The target was a large polyvalent protein-associated domain-containing protein from Bacillota, possibly just one domain of it, and the binder was an 86-residue helical minibinder.

Target sequence: MSPDELISIPEEPSRLLHYIGTDEWARPVYQDQYGKLWKDVELGDFEIPHLHSAVGNEFDGEPDMPIRKPFRILTDKPKNPYEFQYMMLSRLQSDCEYYLNYGNRCTGHLYYHNESKQIAAMKKLWNEFPDDGKPEWLTWKQILEYEKAMCSDTK

Starting binder: SSEFFAKLASDENMKKLIAKVQKRNPNQSDKRIKKLGKDAQPLINKMIKQGFSDEDILMLLRDKAKKNPERRAFVEFLEKAYEEAQ

The predicted pose of the binder on its target:
Amino acid sequence: MSPDELISIPEEPSRLLHYIGTDEWARPVYQDQYGKLWKDVELGDFEIPHLHSAVGNEFDGEPDMPIRKPFRILTDKPKNPYEFQYMMLSRLQSDCEYYLNYGNRCTGHLYYHNESKQIAAMKKLWNEFPDDGKPEWLTWKQILEYEKAMCSDTK
Amino acid sequence: SSEFFAKLASDENMKKLIAKVQKRNPNQSDKRIKKLGKDAQPLINKMIKQGFSDEDILMLLRDKAKKNPERRAFVEFLEKAYEEAQ
Repeated sequence: MSPDELISIPEEPSRLLHYIGTDEWARPVYQDQYGKLWKDVELGDFEIPHLHSAVGNEFDGEPDMPIRKPFRILTDKPKNPYEFQYMMLSRLQSDCEYYLNYGNRCTGHLYYHNESKQIAAMKKLWNEFPDDGKPEWLTWKQILEYEKAMCSDTK
Repeated sequence: SSEFFAKLASDENMKKLIAKVQKRNPNQSDKRIKKLGKDAQPLINKMIKQGFSDEDILMLLRDKAKKNPERRAFVEFLEKAYEEAQ
């Protein structure tokens, strides 16, 4: 073992990581050059990810042991600052679609169990997106159409 | 507001909640409940930081847990704990 190798221990051997997807519990999953999977248990909140192995080396495996070797991210998860907001809005829209088309207008199918509350939540969330972050799949006009269809029982 | 989950966000309060579950449910899943709580904490913290209310956090957790029976059971426990705190 050379003196240079002793001095440079923190840099060797490095695992070289490629982002391959995000699991159901929102953990970014990386794969190293040996095929081993590593999960960021802090969900991208830190500049340096907190990587743990995956049980059974499976994409859906729960996080297990923390990584003990140096690593480099060669391909990282694309930034998506509104990931959870899109999921929430999509769920609220799906509830409205079911309520109107298949659920016989039963409020039990709505997350908020009330037409006006459901629409108010959709409007609030939609308005919190910046103009360049509005979802392509849901417009303000569509929300107003849901409101008219769901909340106009006296008209 | 995220008052319930904001209080839960500390490691100590999550441990207290888990201990409550273990006392009221003397089953063989105590170790699994602790693991699920620890795994869920960063996800909950991230949703709090993004400004989600307690009800929104529960909706997102339920959706993310829908394909995993143990996670669904854990989320149902959180829902009951939230209701009791109201």

The site combined a largely hydrophobic helical face of the target (F84, M87, M88, R91 and L92) with loops carrying W25, L43, Y111 and the acidic E24, E42, D45 and E62. The binder lay against it mainly through helices 3 and 4. All structures and binding outcomes here were predicted by modeling, not measured. Each trial began from the best design so far, called the template.

## Trial 1: position 59

Changing M to A at position 59 was predicted to weaken the complex. In helix 4, the methionine had packed against the target's M88, R91, L92 and Y111. Alanine kept M88 and Y111 but no longer reached L92, and the backbone hydrogen bond moved from Y111 to R91. A methyl group probably filled too little of this patch, and M59 stayed.

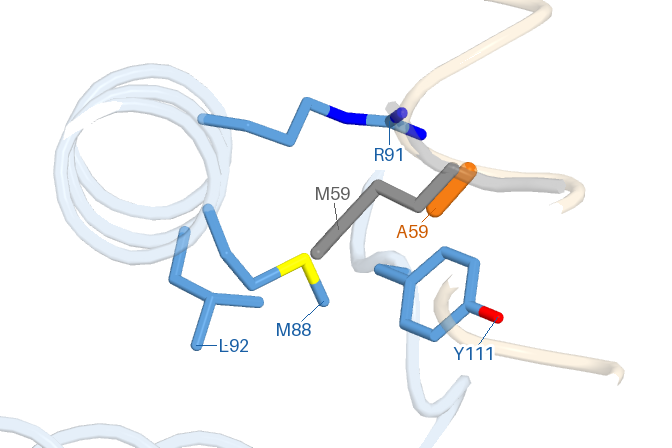
M to A at position 59 beside target M88, R91, L92 and Y111, with the old side chain gray, the new one orange and target residues blue. The close-ups each come from a single predicted structure, whose polar contacts are dashed; the discussion ignores those that don't recur across predictions.

## Trial 2: positions 35, 46 and 71

Together, K to E at position 35, K to R at 46 and R to F at 71 sharply reduced predicted binding. No reliable pose emerged, and the template was retained. In it, K35 hydrogen-bonded to the backbone of target P63, K46 paired with target D45, and R71 with target E24 and E62. Losing positive charge beside these acidic loops was a plausible cause, though no single edit could be blamed.

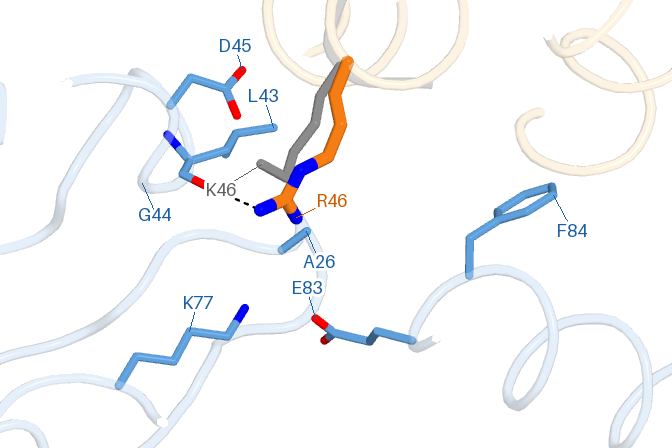
K to R at position 46, with target L43, D45, E83 and F84.

## Trial 3: positions 50 and 52

Introducing Q to W at position 50 and F to M at 52 impaired modeled binding. Tryptophan, for all its bulk, packed only on target F84, as glutamine had. In the loop after helix 3, methionine kept F84 but gave up the phenylalanine's contacts with target Q85 and M88. The pose shifted, and binder D39 lost its bonds to target W25 and R27. Neither edit was kept.

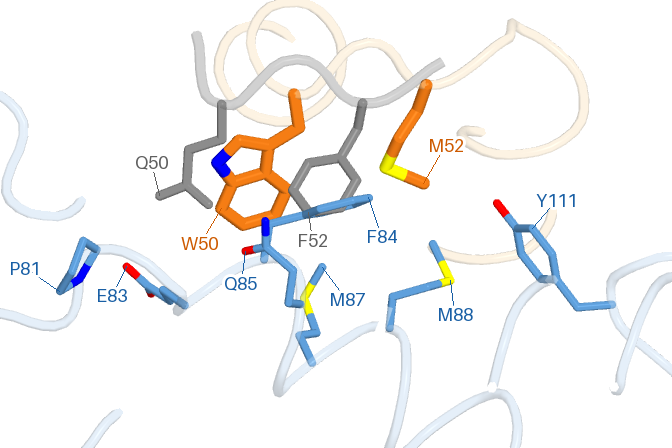
Q to W at position 50 and F to M at 52, with target F84, Q85 and M88.

## Trial 4: positions 42, 43 and 59

The combination of P to L at position 42, L to N at 43 and M to V at 59 was expected to weaken the complex severely. It gave no trustworthy pose and was dropped. Binder L43 had nestled among the target's W25, L43 and F84, an awkward place for a polar amide, and valine may have been too short at 59. Neither effect could be separated from replacing the proline against target E42.

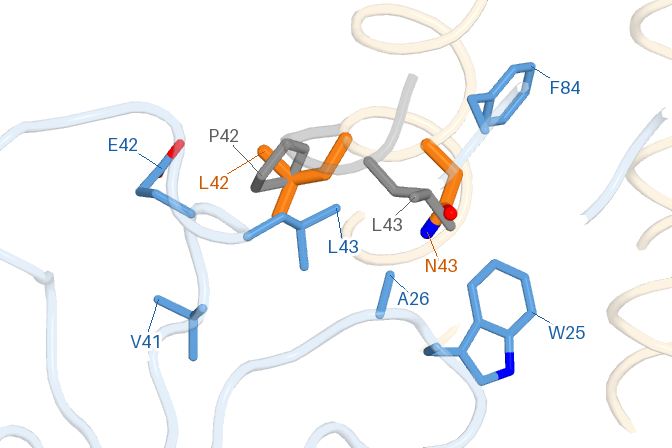
P to L at position 42 and L to N at 43, with target W25, E42, L43 and F84.

## Trial 5: positions 49 and 59

What K to R at position 49 and M to F at 59 did was boost predicted binding. The lysine in helix 3 had only grazed target D45, whereas arginine formed a salt bridge with it. Phenylalanine laid a broad hydrophobic ring against target M88, R91 and Y111, though it lacked methionine's L92 contact and backbone hydrogen bond. Binder R62 also no longer sat close to the like-charged target R91. Either edit could have helped, and both entered the template.

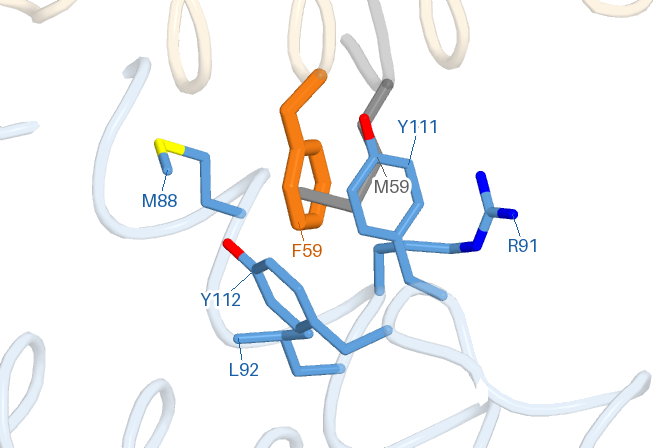
M to F at position 59, with target M88, R91, L92 and Y111.

## Trial 6: position 52

On its own, F to T at position 52 impaired modeled binding. The ring had covered target F84, Q85 and M88, while threonine scarcely reached F84. Binder K46 also traded its salt bridge with target D45 for one with E83. A small polar residue probably left too much hydrophobic surface uncovered, and F52 stayed.

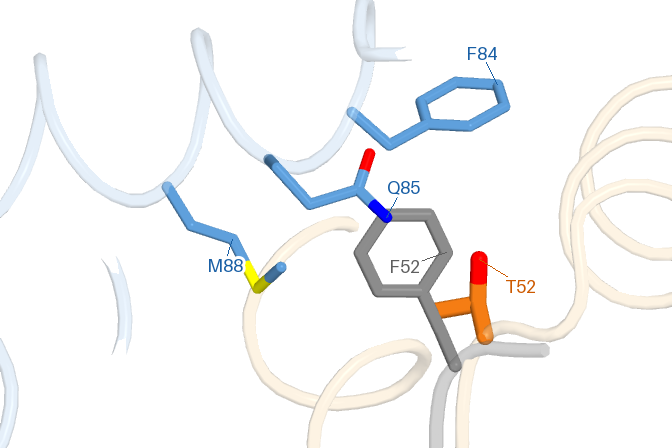
F to T at position 52, with target F84, Q85 and M88.

## Trial 7: position 60

Changing L to D at position 60 was expected to weaken the complex. This helix 4 leucine had sat against target F84, M87 and M88. Aspartate lost M88, and binder L43 came away from target W25 and F84. The likely cost was stripping water from a carboxylate with no charged partner to compensate. The template kept leucine.

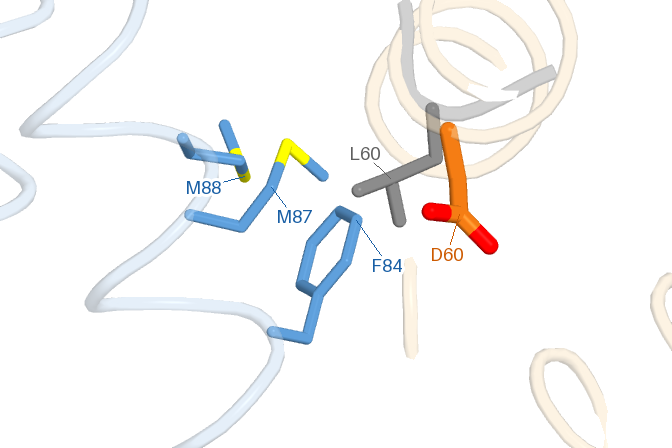
L to D at position 60, with target F84, M87 and M88.

## Trial 8: position 71

The effect of R to K at position 71 was to boost predicted binding, and the edit was carried forward. From helix 5, lysine kept arginine's salt bridge with target E24, its packing on W25 and its proximity to the like-charged R27. It added packing on E24, while binder D39 lost its backbone hydrogen bond to target W25. These small differences did not clearly explain the gain.

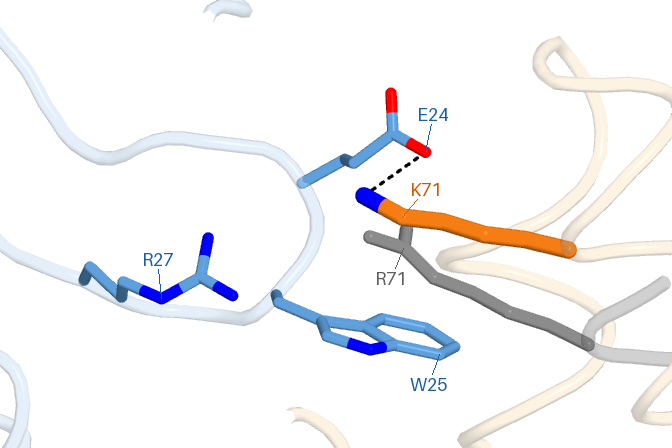
R to K at position 71, with target E24, W25 and R27.

## Trial 9: position 66

When introduced alone, K to E at position 66 had essentially no effect on modeled binding, so the template stood. The lysine in helix 4 had made no lasting target contact, and glutamate formed a salt bridge with target R91. Ion pairs at the rim of an interface compete with water, which may be why this one added so little.

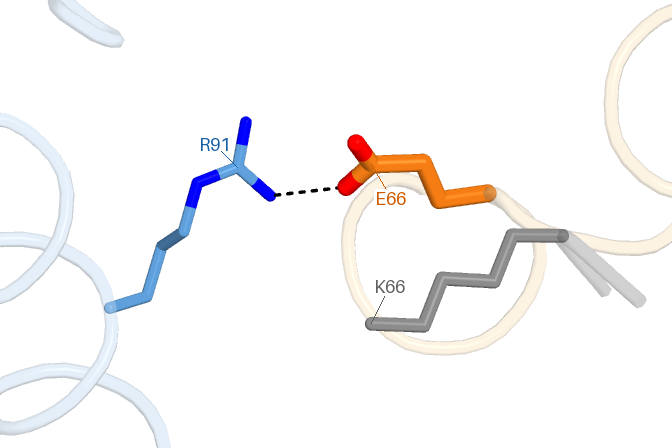
K to E at position 66, with target R91.

## Trial 10: positions 40, 56 and 68

Combining A to K at position 40, D to T at 56 and N to E at 68 was predicted to weaken the complex. The binder adopted a different pose. Lysine lost alanine's packing on target W25, and glutamate lost asparagine's glancing contact with target E24. D56 had packed on target M88 and hydrogen-bonded to Y111, whereas threonine met E83 and M87. The rearrangement obscured each edit's contribution, and none was kept.

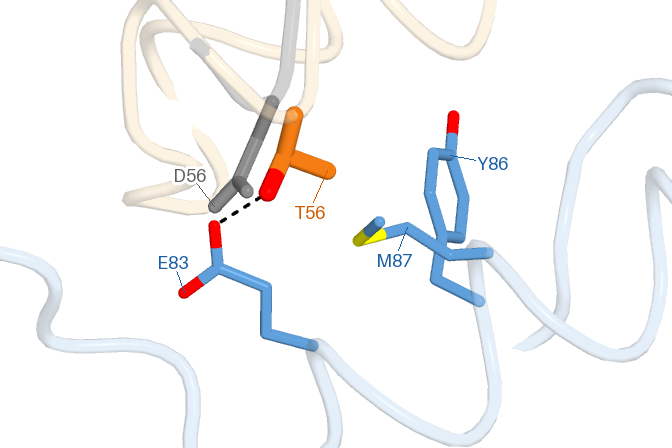
D to T at position 56, with target E83, Y86 and M87 and the old binder laid onto the new pose.

## Trial 11: positions 49, 50 and 52

What R to V at position 49, Q to R at 50 and F to Q at 52 did was greatly reduce predicted binding. No dependable pose was found, and the template stood. Valine could not preserve the salt bridge to target D45, and the other edits replaced residues packed on target F84 with charged or polar ones. Losing the ion pair and hydrophobic cover together may have been too much.

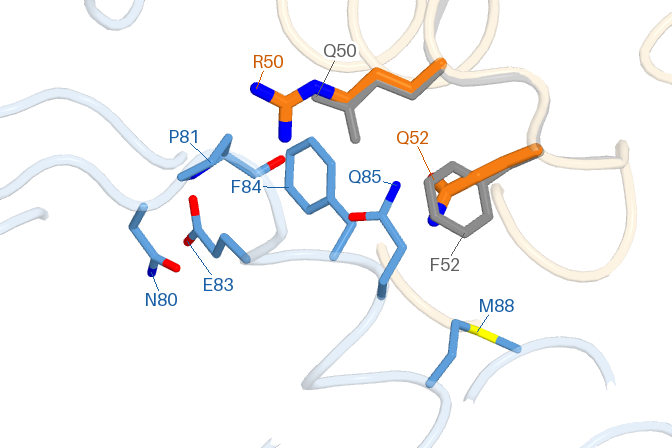
Q to R at position 50 and F to Q at 52, laid onto the earlier pose, with target F84, Q85 and M88.

## Trial 12: positions 42, 52 and 66

Introduced together, P to V at position 42, F to L at 52 and K to E at 66 improved modeled binding, and all three joined the template. Valine packed against target E42 and L43, where proline had only brushed the loop. Leucine kept hydrophobic contact with target F84 but gave up Q85 and M88, and glutamate again paired with R91. Binder R62 gained a hydrogen bond to target Y111, and binder K64 one to the backbone of target E24. Since E66 alone had been neutral, the gain presumably needed at least one of the other edits.

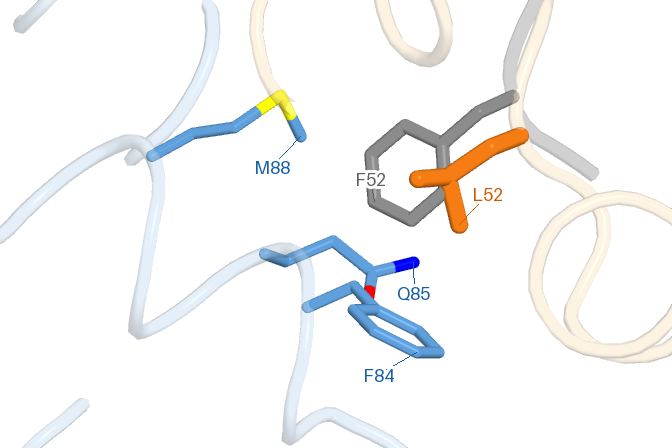
F to L at position 52, with target F84, Q85 and M88 and the old binder laid onto the new pose.

## Trial 13: positions 36, 47 and 56

The edits L to H at position 36, M to L at 47 and D to N at 56 were expected to leave the complex about as stable. Neither residue at 36 held a target contact, leucine packed on target F84 as methionine had, and asparagine matched aspartate against target M88. Elsewhere, binder D39 gained contact with target W25 while binder L61 lost it, perhaps an even exchange. The template was unchanged.

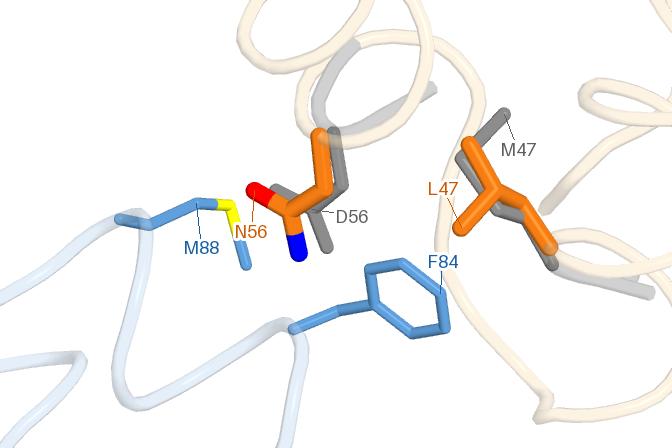
M to L at position 47 and D to N at 56, with target F84 and M88.

## Trial 14: positions 35, 59 and 64

Taken together, K to R at position 35, F to Y at 59 and K to V at 64 reduced predicted binding. Position 35 moved away from target R27 but made only faint contacts. Tyrosine kept the ring's packing and added hydrogen bonds to target D95 and the R91 backbone. Valine still packed on target E24 and W25 but lost the hydrogen bond to the E24 backbone, and binder R62 let go of target Y111. Those losses may have outweighed the new bonds, and all three edits were discarded.

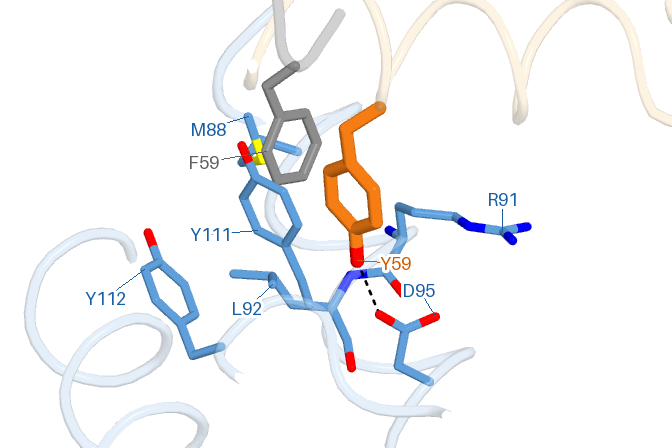
F to Y at position 59, with target M88, R91, L92, D95 and Y111.

## Trial 15: position 58

When introduced into helix 4, L to K at position 58 made little difference to modeled binding and was not kept. Leucine had no persistent target contact, and lysine only skimmed target Y111. Binder K35 gained a salt bridge with target E62 while binder R62 lost its hydrogen bond to Y111, so the surrounding changes may have canceled.

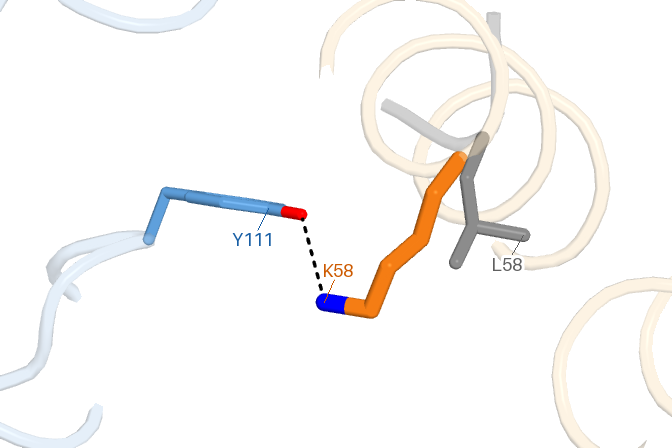
L to K at position 58, with target Y111.

## The final design

The best design came from trial 12 and differed from the start by V42, R49, L52, F59, E66 and K71. Its interface was modeled with confidence, and it was predicted to bind far better than the starting binder.

Final binder: SSEFFAKLASDENMKKLIAKVQKRNPNQSDKRIKKLGKDAQVLINKMIRQGLSDEDILFLLRDKAEKNPEKRAFVEFLEKAYEEAQ

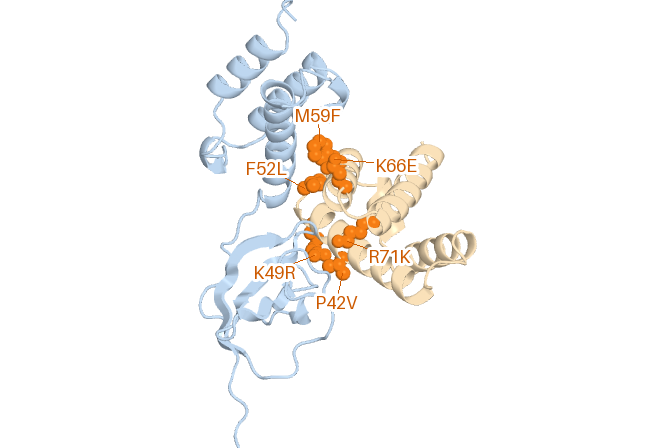
The whole final complex, with the target pale blue, the binder pale orange and side chains that differ from the start as orange spheres.

## What the target favored

The predictions favored hydrophobic cover along the target's helical face. Binder L43, M47, L52 and L60 gathered around target F84, while F59 lay against target M88, R91, L92 and Y111. Single edits gave the clearest things to avoid: alanine at 59, a small polar residue at 52 and an acid at 60. At 42, valine packed on the target loop, although its benefit was never isolated.

Around that core, the models favored basic side chains facing the acidic loops: binder K46 and R49 by target D45, and K64 and K71 near target E24 and W25, with lysine preferred over arginine at 71. Every variant that removed one of these charges fared worse, though always alongside other edits. Binder D39 paired with target R27 and E66 with target R91, but the latter bridge alone brought no predicted gain. Positions 36 and 58 appeared tolerant. Overall, the predictions favored preserving the hydrophobic core and its flanking positive charges over simply adding polar contacts.